# Antibody Fv variants against a Streptomyces DUF937 domain-containing protein

A glycine in a short loop between helices marked the site on the target, a DUF937 domain-containing protein from Streptomyces. With no side chain, glycine leaves its backbone open to a partner. All structures and binding outcomes here were computed, and none was measured in an experiment.

Target sequence, possibly one domain of the protein: MGDDALRDDVLEELGEDRIQELAGELGTDSEGARQVVAATVSALPADFGERPGGGLMSGVLARISAPVAESVAARTGIPVATVSRALELLLPVIATTLAKRRKG

Starting Fv: VH: QITLKESGPTLVKPTQTLTLTCTFSGFSLSSDSGRVSWIRQPPGKALEWLASILGRDLKFYNPSLKSRLTVTKDTSKNQVVLTMTNMDPVDTATYYCARRERLTFAYWGQGTLVTVSS VL: DIQMTQSPSSLSTSVGDRVTITCRASQDIRRYLAWYQQKPGKAPKLLIYDASTLFSGVASRFSGSGSGTDFTFTISSLQPEDVATYFCQQYLNYPWTFGQGTKLEIK

Backbone model:
């Protein structure tokens, strides 16, 4: 059940301007960008963003970005390289969103 | 069984707008599996991907042709429609609709030859 | 755009022979490559995806290999029904692009 709540929090953290930017990177529209956010949240490992000291680790992003990109590409039909570029924007936002939820 | 069939005019004059319809069965556009693409093949030349429509309204276009293309769907009729404006004799080709399995084109219609001439 | 170049453009050989067709991408496409068969007047048929994985129902005499920029398609023992044009497709990035094809004939 956390996937729907996390998706909605990530979309709120992005805001409409960055959703439109993400859509541009993906070669689609705002609805397509929202679908990519949903697919990305669903593809994340359950422990993504969980670190004492509260930050992104380069090794964590590297470990998950390829399989996440492949899953999102398969689900959305967007080519893997295009998805990979979009994840550079999106994964840090998800991590920030998760860090904020942990403070609550 | 998944089937797809293209329909529309076979002869179009230069500058006119082409409208092609893909009618399909064996899957639904109201589900995630409703992934339809348009691909053309000029006589004796390579295939060229034109556009795709996925999910409810996720659309993609070949950047070189994007200003001329529109793809839409009619879920109630199991149809996907391609519109291509300002046709030219170089656009003469066989036009296919195809359904993707993941990222590759596993199911194709029989194709329809569209000739663009005066 | 990623250019896909096939070799040879045509090939004539005998039933039972081994057939080899190559495809070269203008940049690294990892393993995001498919092979199709197209008979005259017919739509393409997917044979191989992920460079080397046979699509469901495809005969085992067809195979593919390679990664990066250089890919090979092989028919281990040519059958009369294999007369067709064969082409590759990359699906790493938009726009999806296809090779120009290799026309295979029997002597």
């Amino acid at each position: 059940m956390g996937d729907d709540a996390l998706r909605d929090d990530v979309l709120e953290e992005l805001g409409e301007d960055r959703i439109q930017e993400l859509a541009g990177e993906l070669g689609t529209d705002s609805e397509g960008a929202r679908q990519v956010v949903a697919a990305t949240v669903s593809a994340l490992p359950a422990d993504f963003g969980e670190r004492p000291g509260g930050g992104l680790m380069s090794g964590v992003l590297a470990r998950i970005s390829a399989p996440v990109a492949e899953s999102v590409a398969a689900r959305t039909g967007i080519p893997v390289a295009t998805v990979s570029r979009a994840l550079e924007l999106l994964l840090p936002v998800i991590a920030t969103t998760l860090a904020k939820r942990r403070k609550g | 069984q998944i089937t797809l069939k293209e329909s529309g005019p076979t002869l179009v004059k230069p500058t006119q707008t082409l409208t092609l319809t893909c009618t399909f069965s064996g899957f639904s556009l109201s589900s995630d599996s409703g992934r339809v693409s348009w691909i053309r093949q000029p006589p004796g030349k390579a295939l060229e991907w034109l556009a795709s429509i996925l999910g409810r309204d996720l659309k993609f276009y070949n950047p070189s042709l994007k200003s001329r293309l529109t793809v839409t769907k009619d879920t109630s009729k199991n149809q996907v429609v391609l519109t291509m404006t300002n046709m030219d004799p170089v656009d003469t080709a066989t036009y296919y609709c195809a359904r993707r399995e993941r990222l590759t084109f596993a199911y194709w219609g029989q194709g329809t030859l569209v000739t663009v001439s005066s | 755009d990623i250019q896909m170049t096939q070799s040879p453009s045509s090939l004539s050989t005998s039933v039972g022979d081994r057939v080899t067709i190559t495809c070269r991408a203008s940049q690294d496409i990892r393993r995001y490559l498919a092979w199709y068969q197209q008979k005259p007047g017919k739509a393409p048929k997917l044979l191989i995806y992920d460079a080397s994985t046979l699509f469901s129902g495809v005969a085992s005499r067809f195979s593919g290999s390679g990664s990066g920029t250089d890919f090979t398609f092989t028919i281990s023992s040519l059958q009369p029904e294999d007369v067709a044009t064969y082409f590759c497709q990359q699906y790493l990035n938009y726009p999806w692009t296809f090779g120009q094809g290799t026309k295979l004939e029997i002597k």

Numbering runs sequentially along each chain, not by an antibody scheme. In the starting model, the heavy chain gathered around that glycine, target G77, while CDR-L3 followed target P79 to T82. Each round altered the incumbent, the best design up to that point.

## Round 1: heavy-chain R35→Y, light-chain Y94→M

Heavy-chain R35→Y with light-chain Y94→M was predicted to destabilize the complex, and the incumbent stayed. In CDR-H1, R35 had hydrogen-bonded to the backbone of target A74 and R75, while Y94 in CDR-L3 had rested on target P79. Arginine suits the exposed carbonyls near a helix end, so its loss may have mattered. However, the variant could not be placed reliably, and neither substitution was tested alone.

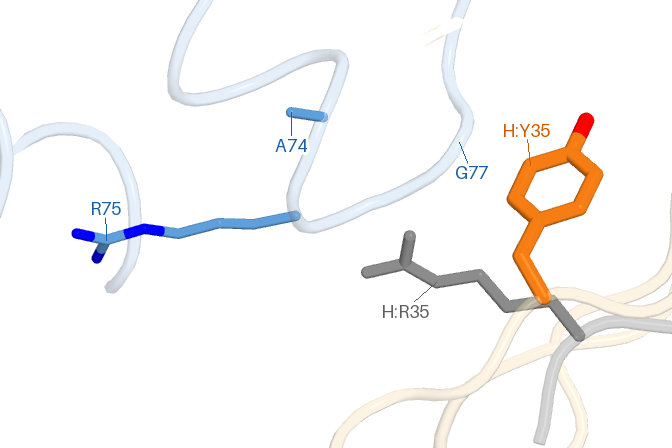
Heavy-chain R35→Y, with the old side chain gray, the new one orange, and target A74, R75 and G77 blue. These views use one predicted model apiece and draw its polar contacts as dashes; the text follows the consensus of the predictions, so the two can differ.

## Round 2: heavy-chain L103→M, light-chain L92→G

The variant with heavy-chain L103→M and light-chain L92→G was a weaker predicted binder and was dropped. L103 in CDR-H3 had lain against target A73 and G77. L92 in CDR-L3 had touched target A81 and paired its backbone with that of target V80 and A81. No dependable pose emerged. Glycine can make the same backbone hydrogen bonds, but its flexibility may have loosened the loop presenting them.

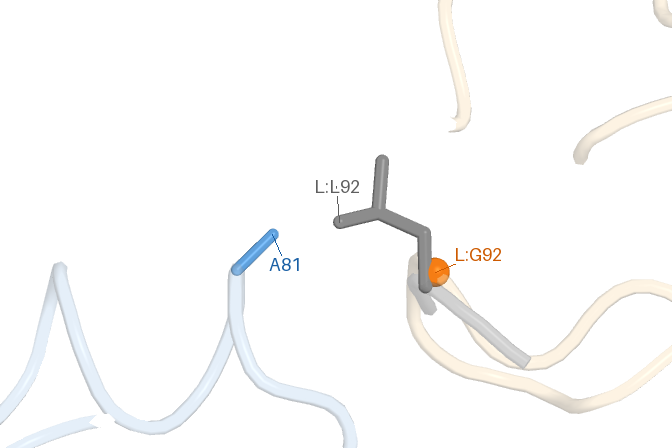
Light-chain L92→G beside target A81.

## Round 3: heavy-chain R100→Y

With heavy-chain R100→Y, predicted binding improved, and the variant became the incumbent. At this CDR-H3 position, both residues lay against target G77 and hydrogen-bonded to its backbone, so the contacts did not explain the gain. A flat, less flexible ring may have fitted more readily beside the glycine.

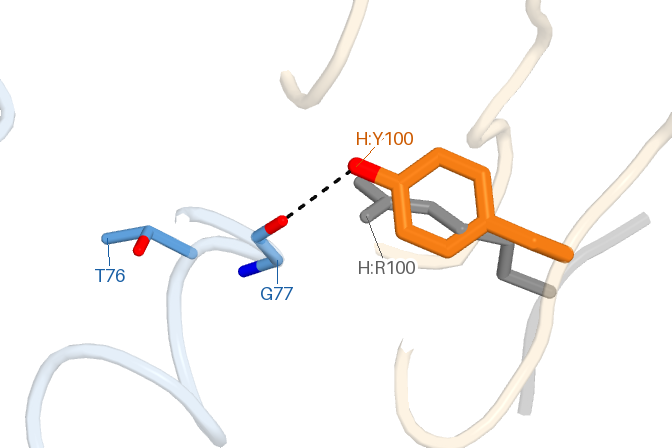
Heavy-chain R100→Y beside target T76 and G77.

## Round 4: light-chain Y94→I

After light-chain Y94→I, modelled recognition of the target continued about unaltered, and tyrosine was retained. Isoleucine still covered target P79 and added a backbone hydrogen bond to target T82. Heavy-chain R56 gained a backbone hydrogen bond to target Q35 and heavy-chain L58 reached target T76, but heavy-chain R35 lost its packing against target G77. Either an aromatic or a branched side chain seemed adequate against the proline.

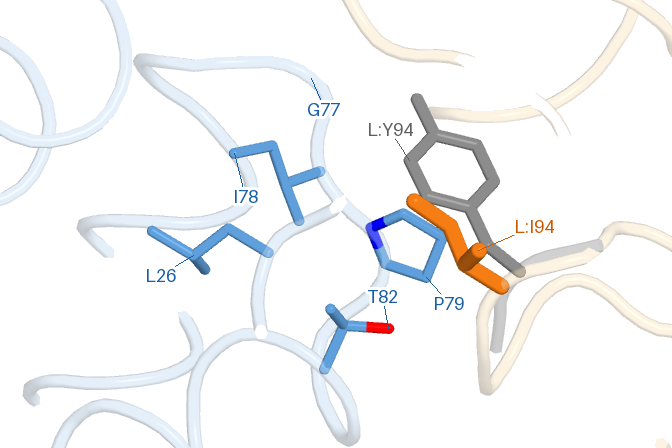
Light-chain Y94→I with target I78, P79 and T82.

## Round 5: heavy-chain G34→L, light-chain L92→I

Heavy-chain G34→L with light-chain L92→I left the computed stability of the complex about the same, and neither was kept. Position 34 in CDR-H1 made no lasting target contact as either residue. Light-chain I92 preserved the backbone pairing with target A81, but lost the packing there and the hydrogen bond to target V80, apparently at little net cost.

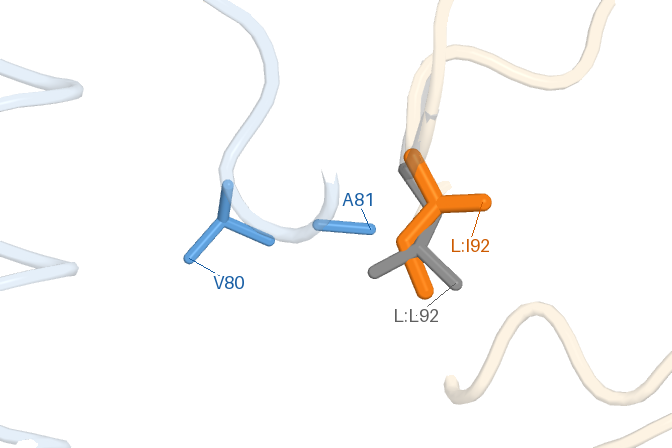
Light-chain L92→I beside target V80 and A81.

## Round 6: heavy-chain R56→K and Y100→R

Heavy-chain R56→K and Y100→R gave a weaker predicted binder, leaving the incumbent in place. Position 56 in CDR-H2 only grazed target Q35 either way. The restored R100 kept tyrosine's contacts with target G77, although heavy-chain R35 no longer pressed on that glycine. The result agreed with the preference for tyrosine in round 3, without excluding a cost from the lysine.

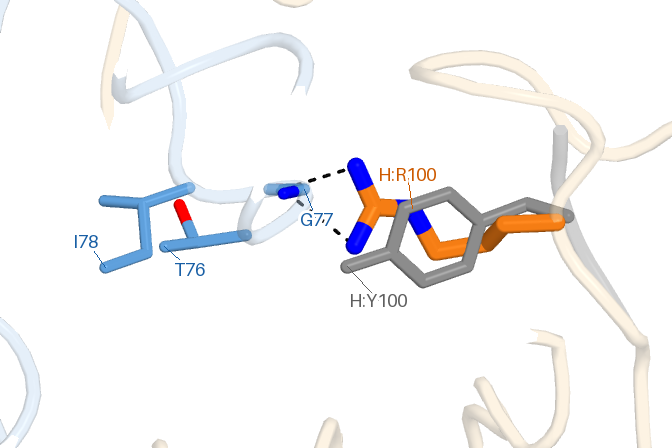
Heavy-chain Y100→R with target T76, G77 and I78.

## Round 7: heavy-chain L54→R and K59→E

With heavy-chain L54→R and K59→E, predicted binding weakened sharply, and both were discarded. In CDR-H2, L54 had covered target G77, and K59 had made a backbone hydrogen bond to target T28. The variant had no trustworthy pose. A long, charged side chain may have fitted poorly in leucine's place, or the charge reversal at 59 may have been unfavorable near target D29.

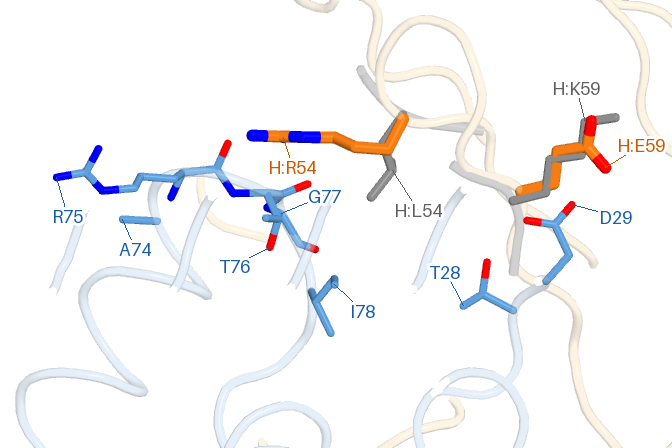
Heavy-chain L54→R and K59→E laid onto the earlier design's pose, with target T28, D29, G77 and I78.

## Round 8: light-chain L92→I and N93→D

Once light-chain L92→I and N93→D were made, modelled recognition improved, and both entered the incumbent. This time I92 kept the backbone pairing with both target V80 and A81. Like asparagine, D93 touched target A81 and hydrogen-bonded to target T82, but it turned a hydrogen bond with target R85 into a salt bridge. Charge pairing could have helped, though its effect was not separated from that of isoleucine.

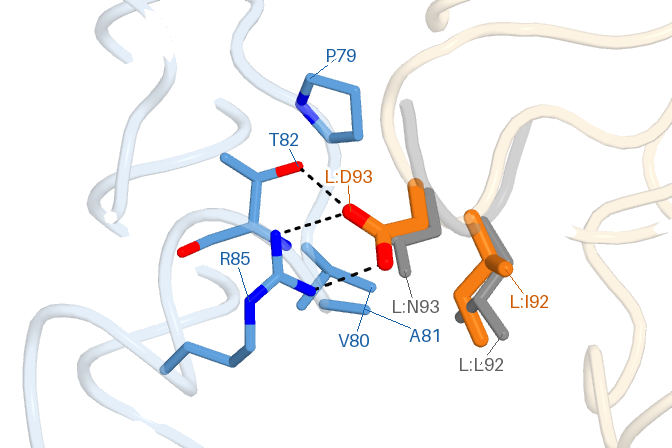
Light-chain N93→D and L92→I with target V80, A81, T82 and R85.

## Round 9: heavy-chain L103→M

Heavy-chain L103→M left predicted stability essentially unchanged and was not adopted. Methionine traded contact with target G77 for target A73, and heavy-chain R35 lost its hydrogen bond to the backbone of target A74. This tolerance pointed toward light-chain L92→G as the liability in round 2, although the incumbent had since changed.

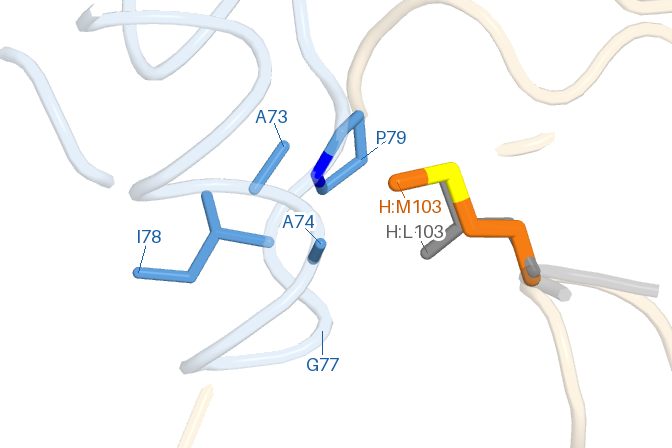
Heavy-chain L103→M with target A73, A74 and G77.

## Round 10: heavy-chain F105→L, light-chain D93→N

The variant carrying heavy-chain F105→L and light-chain D93→N was a stronger predicted binder and became the incumbent. Position 105 in CDR-H3 had no persistent target contact before or after. Light-chain N93 held on to target A81 and T82 but gave up the salt bridge to target R85, which therefore appeared dispensable. The contacts did not account for the gain; leucine may have acted indirectly on the shape of CDR-H3.

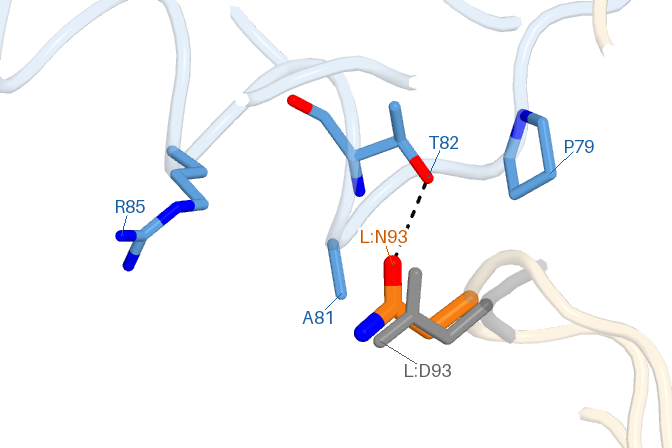
Light-chain D93→N with target A81, T82 and R85.

## Round 11: heavy-chain L58→Q, light-chain R30→Y

With heavy-chain L58→Q and light-chain R30→Y, computed binding fell steeply, and the incumbent stood. L58 in CDR-H2 had nestled among target G32, Q35 and I78, while R30 in CDR-L1 had formed a salt bridge with target E70. The variant's placement was uncertain. Making a nonpolar contact polar, removing the charge pair, or both could have caused the drop.

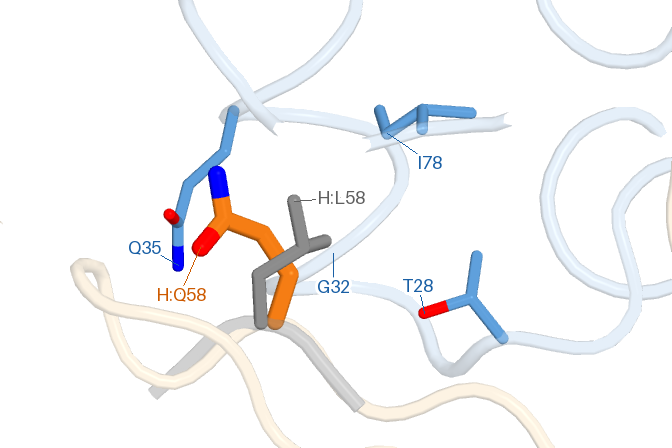
Heavy-chain L58→Q laid onto the earlier design's pose, with target T28, G32, Q35 and I78.

## Round 12: light-chain N93→P

After light-chain N93→P, predicted recognition deteriorated greatly, so asparagine stayed. Packing against target A81 and hydrogen bonds to target T82 gave way to glancing contact with target P79, A81, T82 and R85. Proline lacks both a polar side chain and a backbone NH, and it restricts loop geometry. That probably explained why it could not do the job shared by asparagine and aspartate.

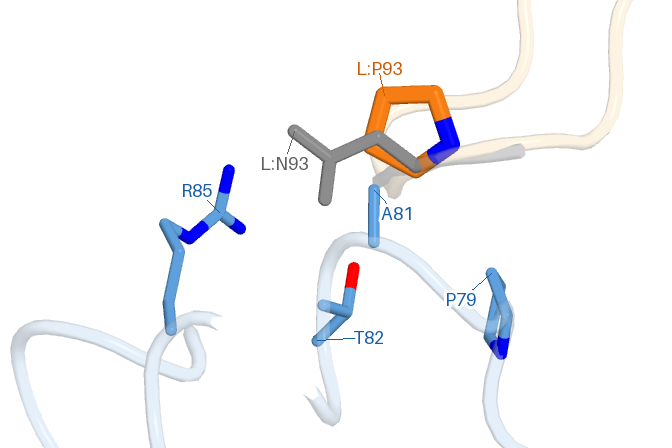
Light-chain N93→P with target P79, A81, T82 and R85.

## Round 13: heavy-chain F60→Y, light-chain Y32→N

Heavy-chain F60→Y with light-chain Y32→N strongly destabilized the modelled complex and was set aside. In CDR-H2, Y60 still met target L26 and I78 but shifted from target T28 to G27. In CDR-L1, N32 lost tyrosine's hydrogen bond to target E70 and its packing against target V80.

Heavy-chain Y61 and K66 also lost hydrogen bonds to the backbone of target G27 and T28, and heavy-chain L54 left target I78. In exchange, heavy-chain R35 and L58 reached target T76 and T28, respectively. The added hydroxyl may have displaced CDR-H2, but the lost light-chain contacts were also a plausible cause.

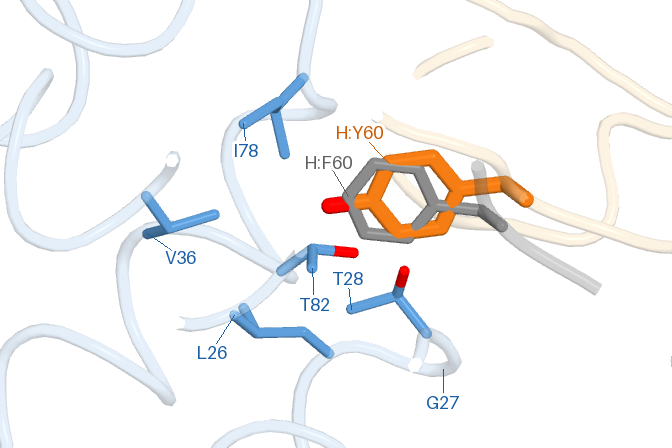
Heavy-chain F60→Y with target L26, G27, T28 and I78.

## Round 14: heavy-chain L54→I

Heavy-chain L54→I made a weaker predicted binder and was not kept. Leucine had sat against target G77 and I78, whereas isoleucine only skimmed target T76 to I78. A new hydrogen bond between light-chain N93 and target R85 did not compensate. Because the two side chains are isomers, the likely issue was shape, with isoleucine branching closer to the backbone.

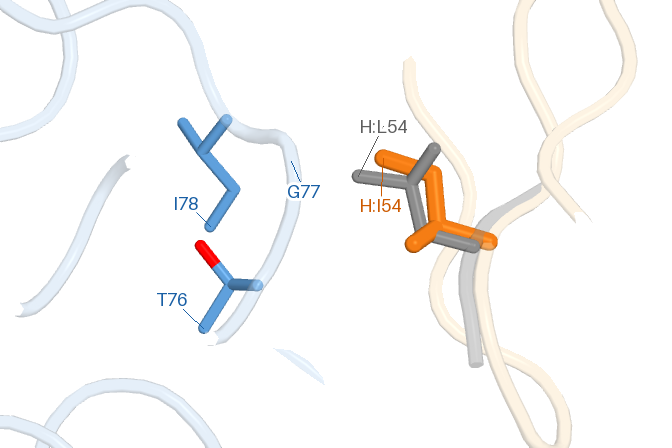
Heavy-chain L54→I with target T76, G77 and I78.

## Round 15: heavy-chain L103→M, light-chain Y32→I

With heavy-chain L103→M and light-chain Y32→I, predicted binding improved, and both were kept. M103 lay on target G77 as leucine had. I32 lost the hydrogen bond to target E70 and only brushed target V80. Light-chain N93 gained a hydrogen bond to target R85, while heavy-chain Y100 lost its contacts with target G77. These changes did not readily explain the gain. Methionine's neutral showing in round 9 hinted at a role for isoleucine, but came from a different background.

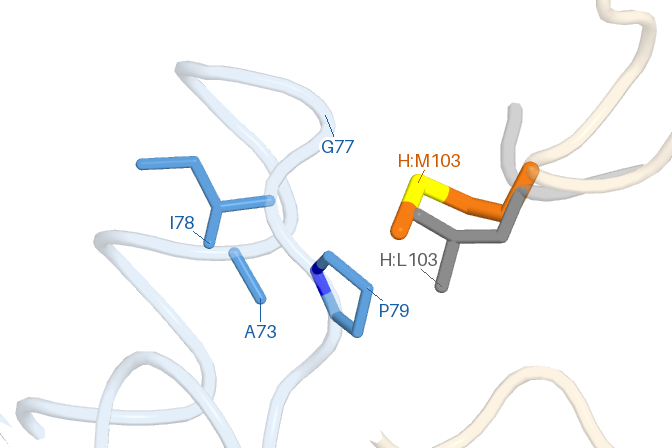
Heavy-chain L103→M with target A73, G77, I78 and P79.

## The combined substitutions

The round 15 variant was the best overall, with predicted binding far better than that of the start. It carried heavy-chain R100→Y, L103→M and F105→L, plus light-chain Y32→I and L92→I, and its interface was modelled with confidence.

Final Fv: VH: QITLKESGPTLVKPTQTLTLTCTFSGFSLSSDSGRVSWIRQPPGKALEWLASILGRDLKFYNPSLKSRLTVTKDTSKNQVVLTMTNMDPVDTATYYCARYERMTLAYWGQGTLVTVSS VL: DIQMTQSPSSLSTSVGDRVTITCRASQDIRRILAWYQQKPGKAPKLLIYDASTLFSGVASRFSGSGSGTDFTFTISSLQPEDVATYFCQQYINYPWTFGQGTKLEIK

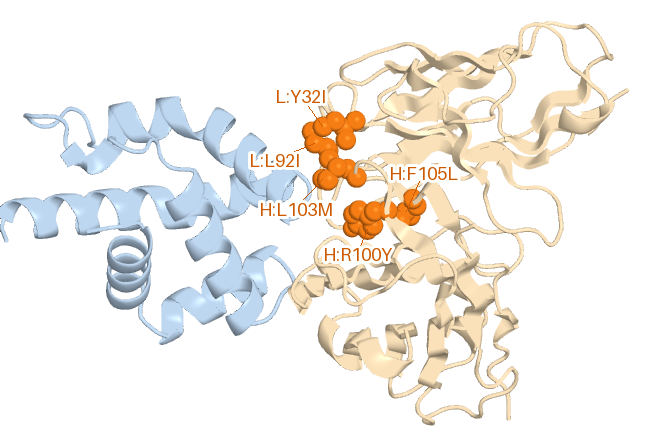
The whole final complex, with the target pale blue, the binder pale orange, and side chains that differ from the start as orange spheres.

## What the predictions favored

The predictions favored nonpolar cover over target G77, I78 and P79, supplied by heavy-chain L54, L58, F60 and M103 and light-chain Y94 and W96. Leucine beat isoleucine at heavy-chain 54, whereas heavy-chain 103 accepted leucine or methionine, and light-chain 94 tyrosine or isoleucine. Tyrosine was preferred to arginine at heavy-chain 100, although its target contacts did not persist.

Polar contacts surrounded this patch. Heavy-chain R35 bonded to the backbone of target R75, heavy-chain K59, Y61 and K66 held target G27 and T28, and light-chain R30 paired with target E70. Along target V80 to T82, the models favored leucine or isoleucine at light-chain 92 and a small hydrogen-bonding residue, asparagine or aspartate, at light-chain 93.

The clearest thing to avoid was proline at light-chain 93. Evidence from paired substitutions only also cautioned against glycine at light-chain 92, asparagine at light-chain 32, more polar residues at heavy-chain 54, 58 or 60, glutamate at heavy-chain 59, and tyrosine in place of heavy-chain R35 or light-chain R30.